# Reshaping a minibinder against a response regulatory domain

The target was a response regulatory domain-containing protein from Paenibacillaceae, possibly a single domain of it. The site comprised a short strand with its flanking loops, the following helix, and residues near both ends of the chain. The binder had 65 residues and met this surface with two helices. All structures and binding effects described here were predicted computationally, and none was measured.

Target sequence: MHVFLDDYRSCPKGFVLATNAEECLMLLREGDIDILSLDYELGPDSMNGGEVAAAIVREGLYPRQIYLHTSSMYGKRQMYEMLYCNKPDSVVIHNGPMTVEVMLGVAAEVEKL

Starting binder: QREKEFIEEIQEAMEEMRRLIKELEEELKASGLSPKEAKKILKKIYQALMKKLAGRIRRIRKRFQ

Folding the sequences together gives this model.
């Protein structure tokens, strides 16, 4: 399963949308996440993507791959450093958003005949 | 095909939960409770609803496993 954490952007095809940190963490705790794409800023009065990253580290909830699609340079640096320094060897942390090729690959997976 | 159906069922479960929370927020707003009291009740019910959603997602995963 692939998860896109964002409070306002359109969800890429083949992803499950989490609109807040609580939804994202619930999905991570249920496990079996392949790609997670994180935003940092998730609205006022809400936990940000940094809190999600901290929970991943603390609880060992790493998906197989993490992308960071935030426009916040501060948020991106905080999430990347925390996730990378604590990751299992098998996990890939990307310091940026998914490419179009990655998103099309996921979309193709769900469109199989 | 089966993967598309799986994603759609997960997405539908999430959207139903969001609708229920929104309806609860509106009912609490109309209830005459203070904003502080309404927020406390919402938080407690939200936690219970999230537990139910997690259980539903686990059952969906088993069906498509």
């Amino acid at each position: 399963m692939h998860v896109f954490l964002d409070d306002y952007r359109s969800c890429p095809k083949g992803f499950v949308l989490a609109t807040n940190a609580e939804e994202c963490l619930m999905l991570l705790r249920e496990g079996d996440i392949d790609i997670l794409s994180l935003d940092y800023e998730l609205g006022p009065d809400s936990m940000n993507g940094g809190e999600v990253a901290a929970a991943i580290v603390r609880e060992g909830l790493y998906p197989r791959q993490i992308y960071l699609h935030t426009s916040s340079m501060y948020g991106k640096r905080q999430m990347y450093e925390m996730l990378y320094c604590n990751k299992p060897d098998s996990v890939v942390i990307h310091n940026g958003p998914m490419t179009v090729e990655v998103m099309l690959g996921v979309a193709a997976e769900v469109e199989k005949l | 095909q089966r993967e598309k159906e799986f994603i759609e069922e997960i997405q539908e479960a999430m959207e139903e939960m969001r609708r229920l929370i929104k309806e609860l927020e509106e009912e609490l707003k109309a209830s005459g409770l203070s904003p502080k009291e309404a927020k406390k009740i919402l938080k407690k019910i939200y936690q219970a609803l999230m537990k139910k959603l997690a259980g539903r997602i686990r059952r969906i995963r088993k069906r498509f496993q």

Each variant was made from, and compared with, the best sequence up to that point, called the working design.

## 1. Q11N

Gln11, in the binder's first helix, hydrogen-bonded to the backbone of target Leu17. With asparagine there, predicted affinity rose, and the change was kept. Asn11 held that bond and also reached the backbone of target Phe15, so the shorter amide probably suited this stretch of main chain better. Elsewhere, binder Gln1 lost its backbone hydrogen bond to target Lys112.

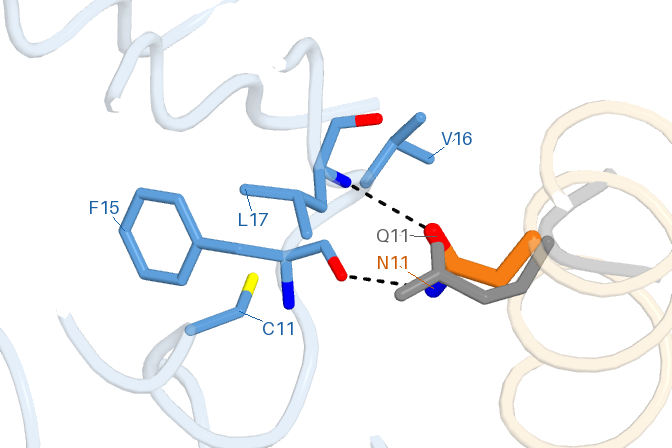
Q11N, with the old side chain in gray, the new one in orange, and target Phe15, Val16 and Leu17 in blue. In every panel, a dashed line is a polar contact in that particular model; only those that persist from model to model count as bonds in the text.

## 2. Y46F

Tyr46, in the binder's second helix, lay against target Glu22 and hydrogen-bonded to Asn20. Removing its hydroxyl left predicted affinity about the same, and tyrosine stayed. Phenylalanine gave up the bond but still touched target Glu22, suggesting that the hydroxyl added little.

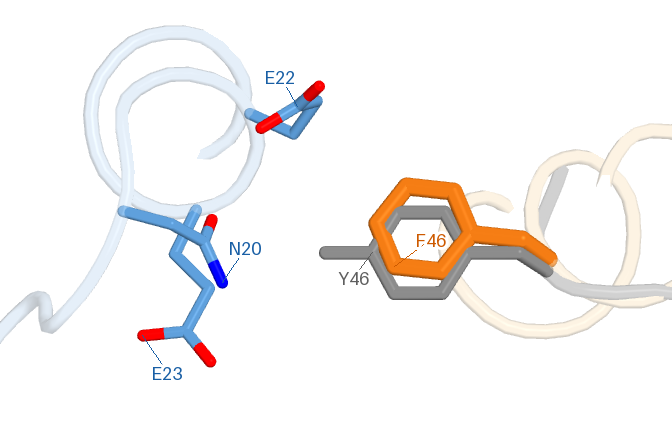
Y46F beside target Asn20, Glu22 and Glu23.

## 3. N11W

Tryptophan replaced binder Asn11, which bonded to the backbone of target Phe15 and Leu17. Predicted affinity fell, so asparagine was retained. The indole touched target Cys11, Val16 and Leu17 and bonded to Phe15, but the Leu17 hydrogen bond disappeared. Binder Lys4, Ile7 and Arg18 also lost interactions, as though the large ring had nudged the first helix out of position.

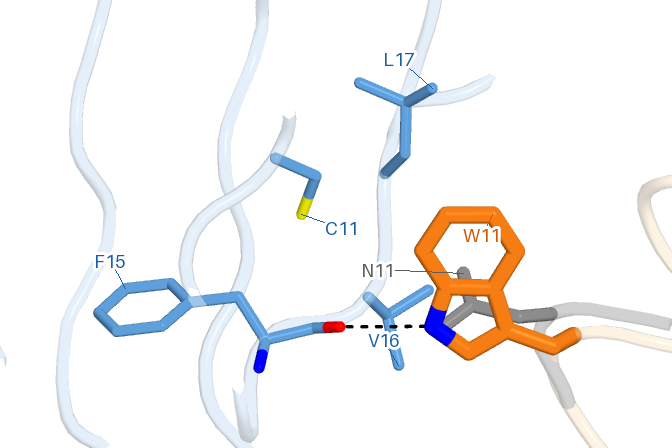
N11W with target Cys11, Phe15, Val16 and Leu17.

## 4. I21N and R61I

Binder Ile21 had no steady target contact, while Arg61 rested on target Glu30 and bonded to the backbone of Glu30 and Gly31. Together the changes increased predicted affinity, and both entered the working design. Asn21 made no steady contact either, and Ile61 kept only the packing against target Glu30. Binder Met17 and Met50 gained contacts with target Glu23 and Glu22, respectively, while binder Arg58 left Glu30. The helices may have settled more favorably, but neither change could be credited alone.

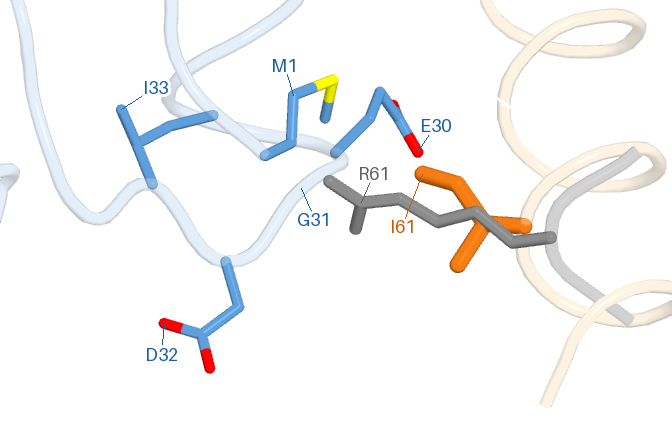
R61I near target Met1, Glu30, Gly31 and Asp32.

## 5. I7V

Binder Ile7 leaned against target Val16. Trimming it to valine made no appreciable difference to predicted affinity, and the change was dropped. Val7 touched target Gly14 instead, apparently an even trade.

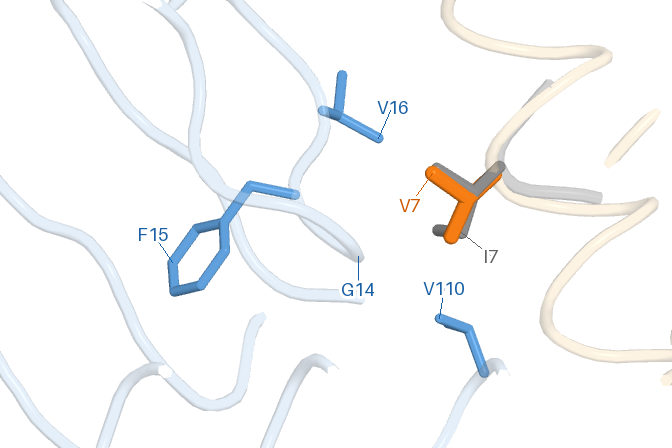
I7V beside target Gly14, Phe15 and Val16.

## 6. I10L

Binder Ile10 also sat against target Val16. Predicted affinity held steady with leucine, so the working design kept isoleucine. Leu10 preserved that contact and, along with binder Ile61, reached target Met1, but the additional packing seemed to count for little.

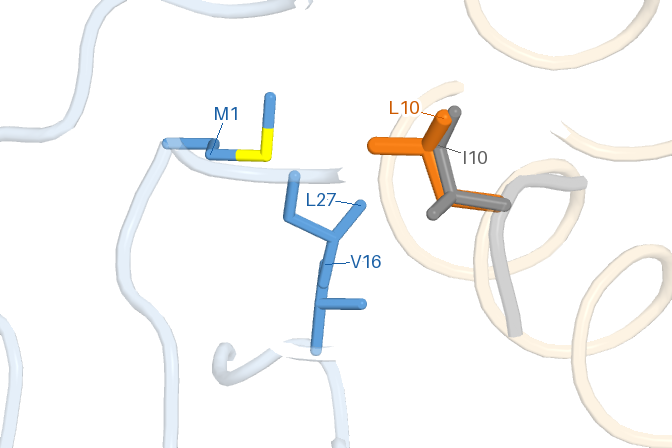
I10L among target Met1, Val16 and Leu27.

## 7. I61L

Binder Ile61, in contact with target Glu30, was exchanged for its isomer leucine. Predicted affinity decreased, and isoleucine remained. Leu61 touched the same glutamate, so the contacts did not explain the loss.

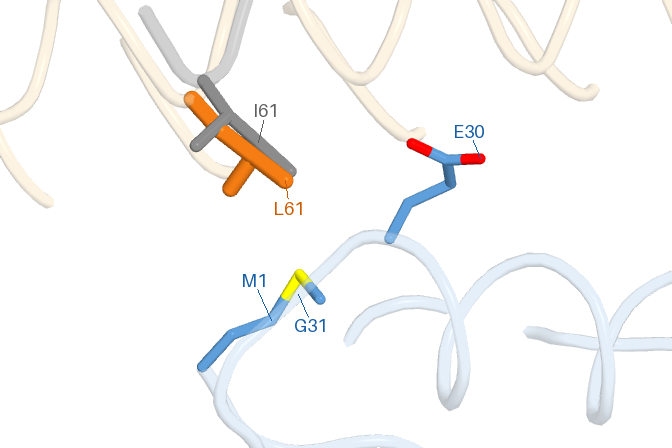
I61L near target Met1, Glu30 and Gly31.

## 8. N11M and I57R

Binder Asn11 bonded to the target backbone at Phe15 and Leu17 and touched Val16, while binder Ile57 rested on target Met26. Predicted affinity fell sharply with this pair, which was discarded. The binder could not be placed with confidence, leaving no new contacts to interpret. Losing the amide's hydrogen bonds or pressing a charge against a nonpolar side chain could each have been responsible.

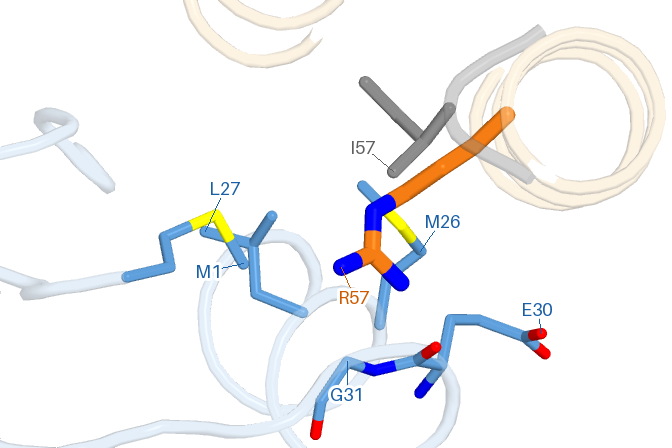
I57R with target Met26, Leu27 and Glu30.

## 9. I7V and M14L

Binder Ile7 touched target Val16, and binder Met14 stretched across target Glu23, Met26 and Leu27. Changing both left predicted affinity essentially unchanged, and neither was adopted. Val7 again met target Gly14, while Leu14 reached only Glu23. Since I7V alone had been neutral, leucine appeared tolerable at position 14 despite its shorter reach.

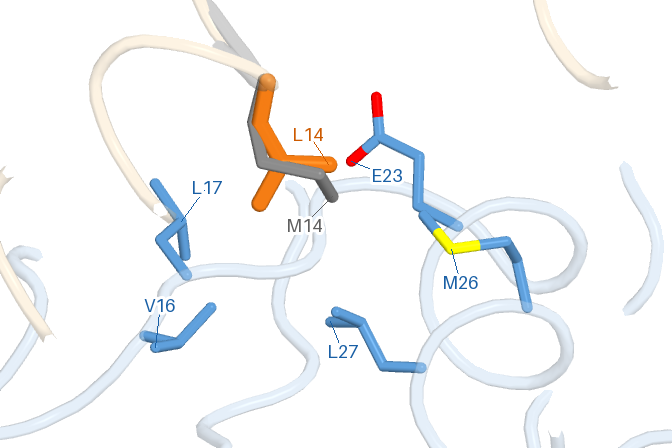
M14L facing target Glu23, Met26 and Leu27.

## 10. M50W

Binder Met50 lay along the target helix, against Glu22, Glu23 and Met26. Tryptophan brought a large decrease in predicted affinity and was not kept. It touched the same residues, but binder Tyr46 lost target Asn20 and Glu22, and binder Met17 lost Glu23. The rigid indole probably crowded a space that flexible methionine could fill without displacing its neighbors.

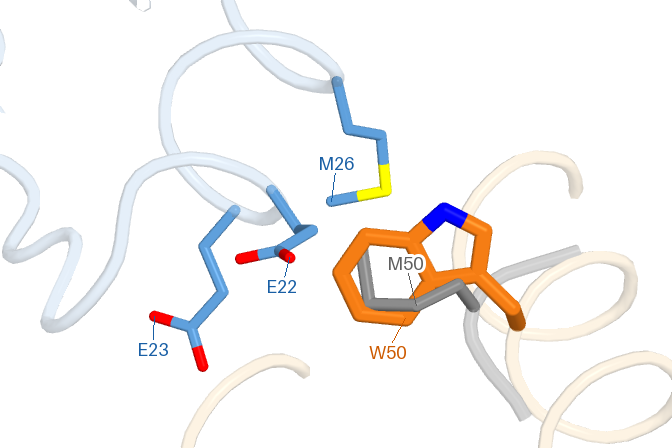
M50W against target Glu22, Glu23 and Met26.

## 11. E3K

This variant reversed the charge of binder Glu3, which touched target Val110. Predicted affinity stayed level, and glutamate was left in place. Lys3 kept that contact and added packing and a salt bridge with target Glu109. Ion pairs near solvent often barely repay the cost of shedding water, which may have applied here.

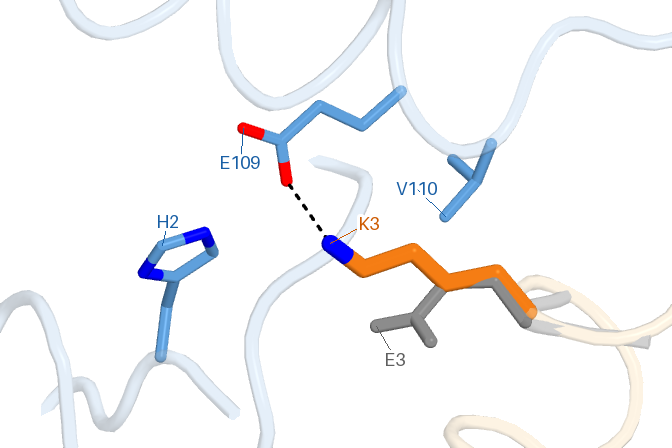
E3K near target Glu109 and Val110.

## 12. F6I and I61R

Binder Phe6 contacted target Met1, and binder Ile61 contacted target Glu30. When both were replaced, predicted affinity decreased, and the pair was set aside. Ile6 had no steady partner, whereas Arg61 bonded to the backbone of target Gly31 and formed a salt bridge with Asp32. Binder Met14 also lost target Leu27. The new polar interactions apparently failed to offset the lost packing, although the two changes could not be separated.

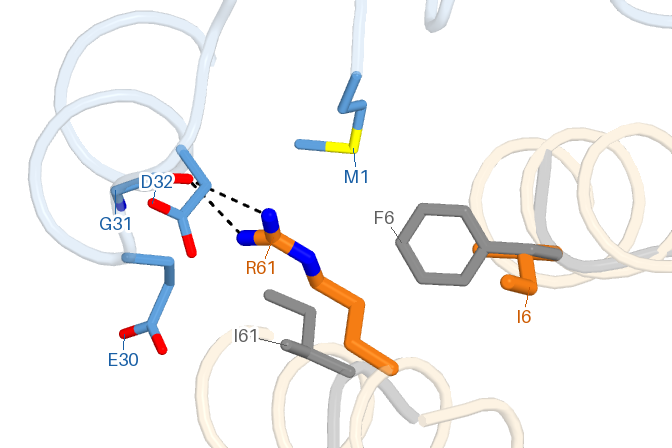
F6I and I61R with target Met1, Glu30, Gly31 and Asp32.

## 13. I57V

Binder Ile57 was among the side chains surrounding target Met26. Valine gave about the same predicted affinity and was not carried forward. It still reached the methionine, suggesting that a slightly smaller hydrophobic residue was sufficient.

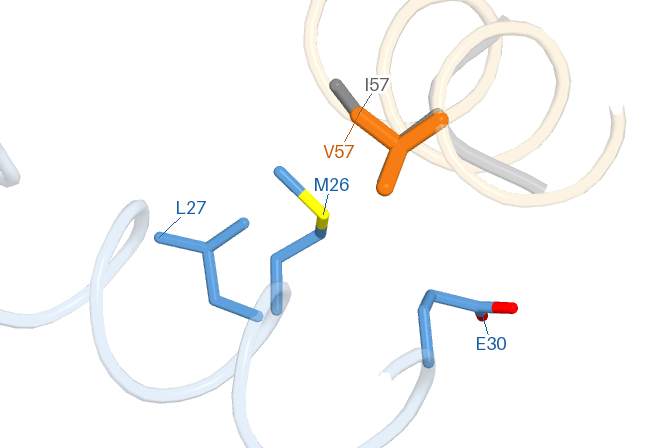
I57V beside target Met26, Leu27 and Glu30.

## 14. R18I and L53M

Binder Arg18 hydrogen-bonded to the backbone of target Leu17, bonded to and lay against Thr19, and formed a salt bridge with Glu23. Binder Leu53 touched target Met26. Predicted affinity fell steeply, and both changes were rejected. Ile18 retained only the packing against target Thr19, and Met53 merely grazed Met26. Loss of the arginine's polar network was a plausible cause, but neither change was tested alone.

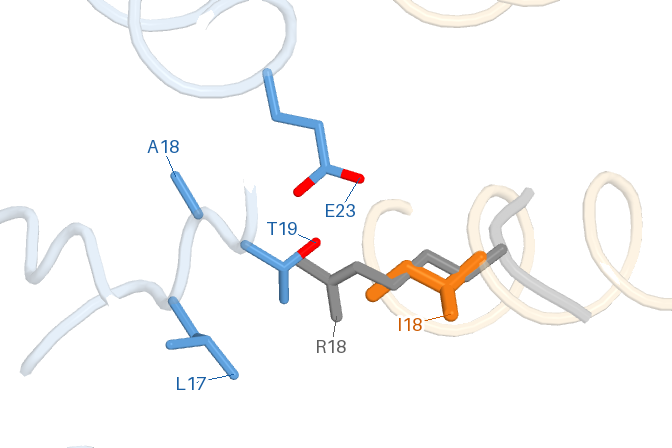
R18I near target Leu17, Thr19 and Glu23.

## 15. A54I

Binder Ala54 nestled against target Met26 and Glu30. Enlarging it had little effect on predicted affinity, so alanine stayed. Ile54 had the same partners, and binder Arg58 gained contact with target Glu30. Meanwhile, binder Lys4 lost target Val110 and binder Tyr46 lost its bond to Asn20, so gains and losses may have cancelled.

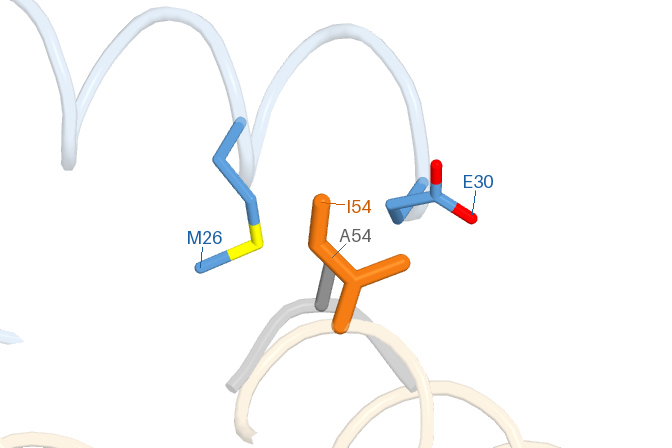
A54I against target Met26 and Glu30.

## 16. Q1L

Gln1, at the binder's N-terminus, only brushed target Val110, Lys112 and Leu113. Predicted affinity was much the same with leucine, and the working design stood. Leu1 settled against target Leu113, but a nonpolar contact between two chain ends was perhaps too mobile to matter.

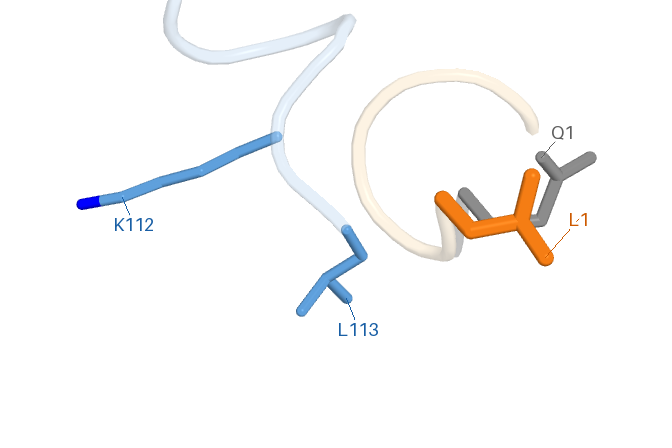
Q1L beside target Lys112 and Leu113.

## 17. F6V and Y46K

Two binder aromatics were replaced: Phe6, which touched target Met1, and Tyr46, which engaged target Asn20 and Glu22. Predicted affinity fell, so both rings were retained. Neither Val6 nor Lys46 found a lasting contact, and binder Lys4 and Ile7 came away from target Val110 and Val16, respectively. The rings may have helped seat the binder, though their individual shares were unresolved.

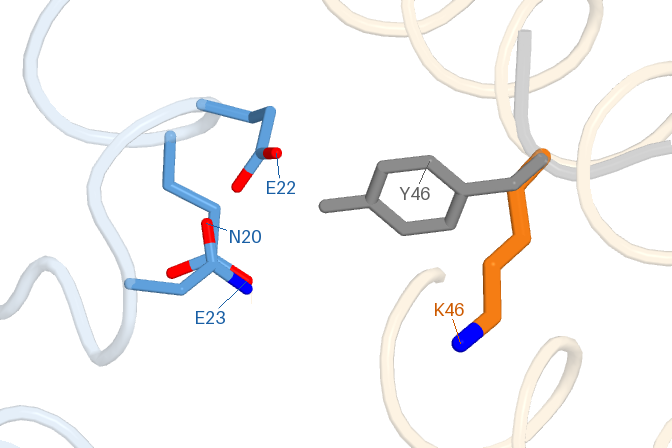
Y46K near target Asn20, Glu22 and Glu23.

## 18. Q1S

Serine replaced binder Gln1, with its glancing contacts to target Val110, Lys112 and Leu113. Predicted affinity increased, and the variant became the working design. Ser1 hydrogen-bonded to the backbone of target Val110. A short polar residue probably secured this end more effectively than flexible glutamine or nonpolar leucine.

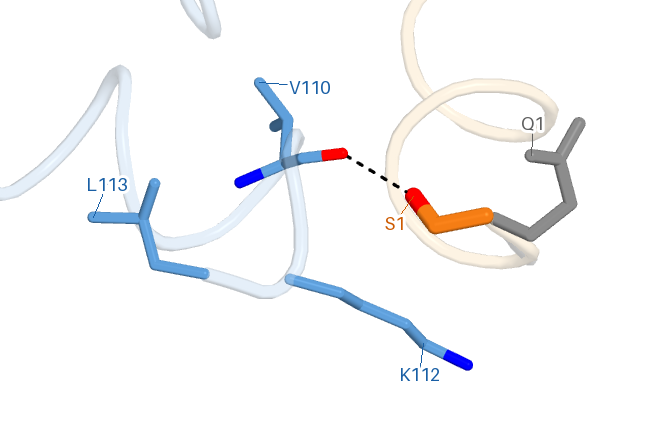
Q1S with target Val110, Lys112 and Leu113.

## 19. E25K

Glu25, in the binder's first helix, had no persistent contact with the target. Reversing its charge left predicted affinity about where it was, and the change was not taken up. Lys25 found no partner either, consistent with a position outside the interface.

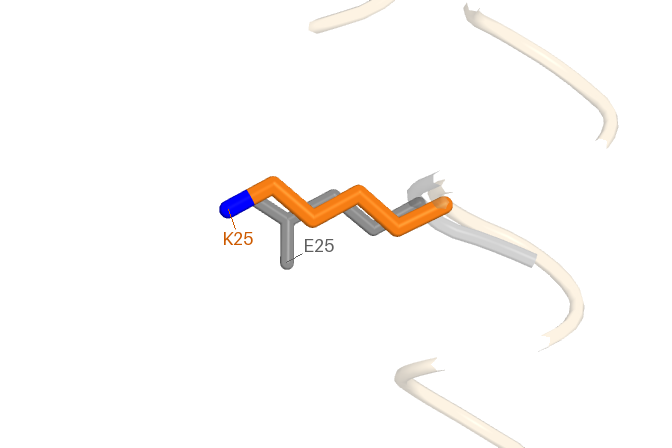
E25K, with no target residue close enough to be drawn.

## What this target wants from a binder

The best design was variant 18, which carried Q1S, Q11N, I21N and R61I. Its predicted affinity was far above that of the starting binder, and its interface was modelled with confidence.

Final binder: SREKEFIEEINEAMEEMRRLNKELEEELKASGLSPKEAKKILKKIYQALMKKLAGRIRRIIKRFQ

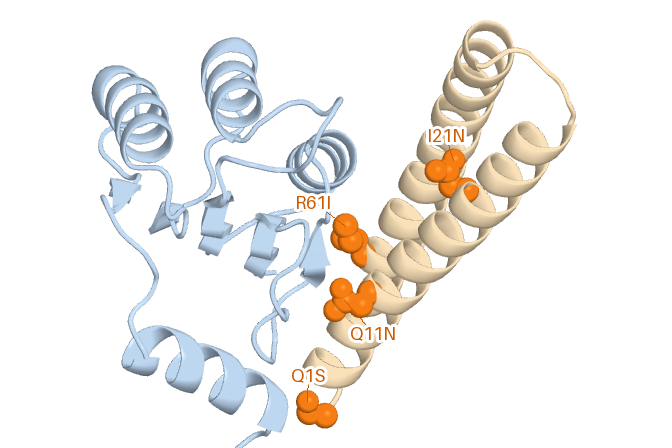
The final complex, with the target in pale blue, the binder in pale orange, and side chains that differ from the start as orange spheres.

The predictions favored short polar side chains where the target offered backbone for hydrogen bonding: binder Asn11 at target Phe15 and Leu17, and binder Ser1 at target Val110. They also supported keeping binder Arg18, which linked target Leu17, Thr19 and Glu23, although that evidence came from a paired change.

The modelled hydrophobic center was target Met26, enclosed by binder Met14, Met50, Leu53, Ala54 and Ile57, with binder Ile7 and Ile10 covering target Val16 nearby. Aliphatic substitutions at binder positions 7, 10, 14, 54 and 57 were tolerated without predicted gain. Aromatic rings at binder positions 6 and 46 appeared worth keeping, again on paired evidence. At position 61, the predictions preferred isoleucine to leucine, even though it made no steady contact in the final model.

The predictions disfavored tryptophan at binder positions 11 and 50, where its bulk seemed to disturb neighboring contacts, as well as methionine at 11 combined with arginine at 57, and isoleucine at 18 combined with methionine at 53. An extra salt bridge or peripheral nonpolar contact was not enough to raise predicted affinity. Overall, they favored compact hydrogen-bonding groups aimed at the target's backbone, around a center of moderately sized hydrophobic side chains.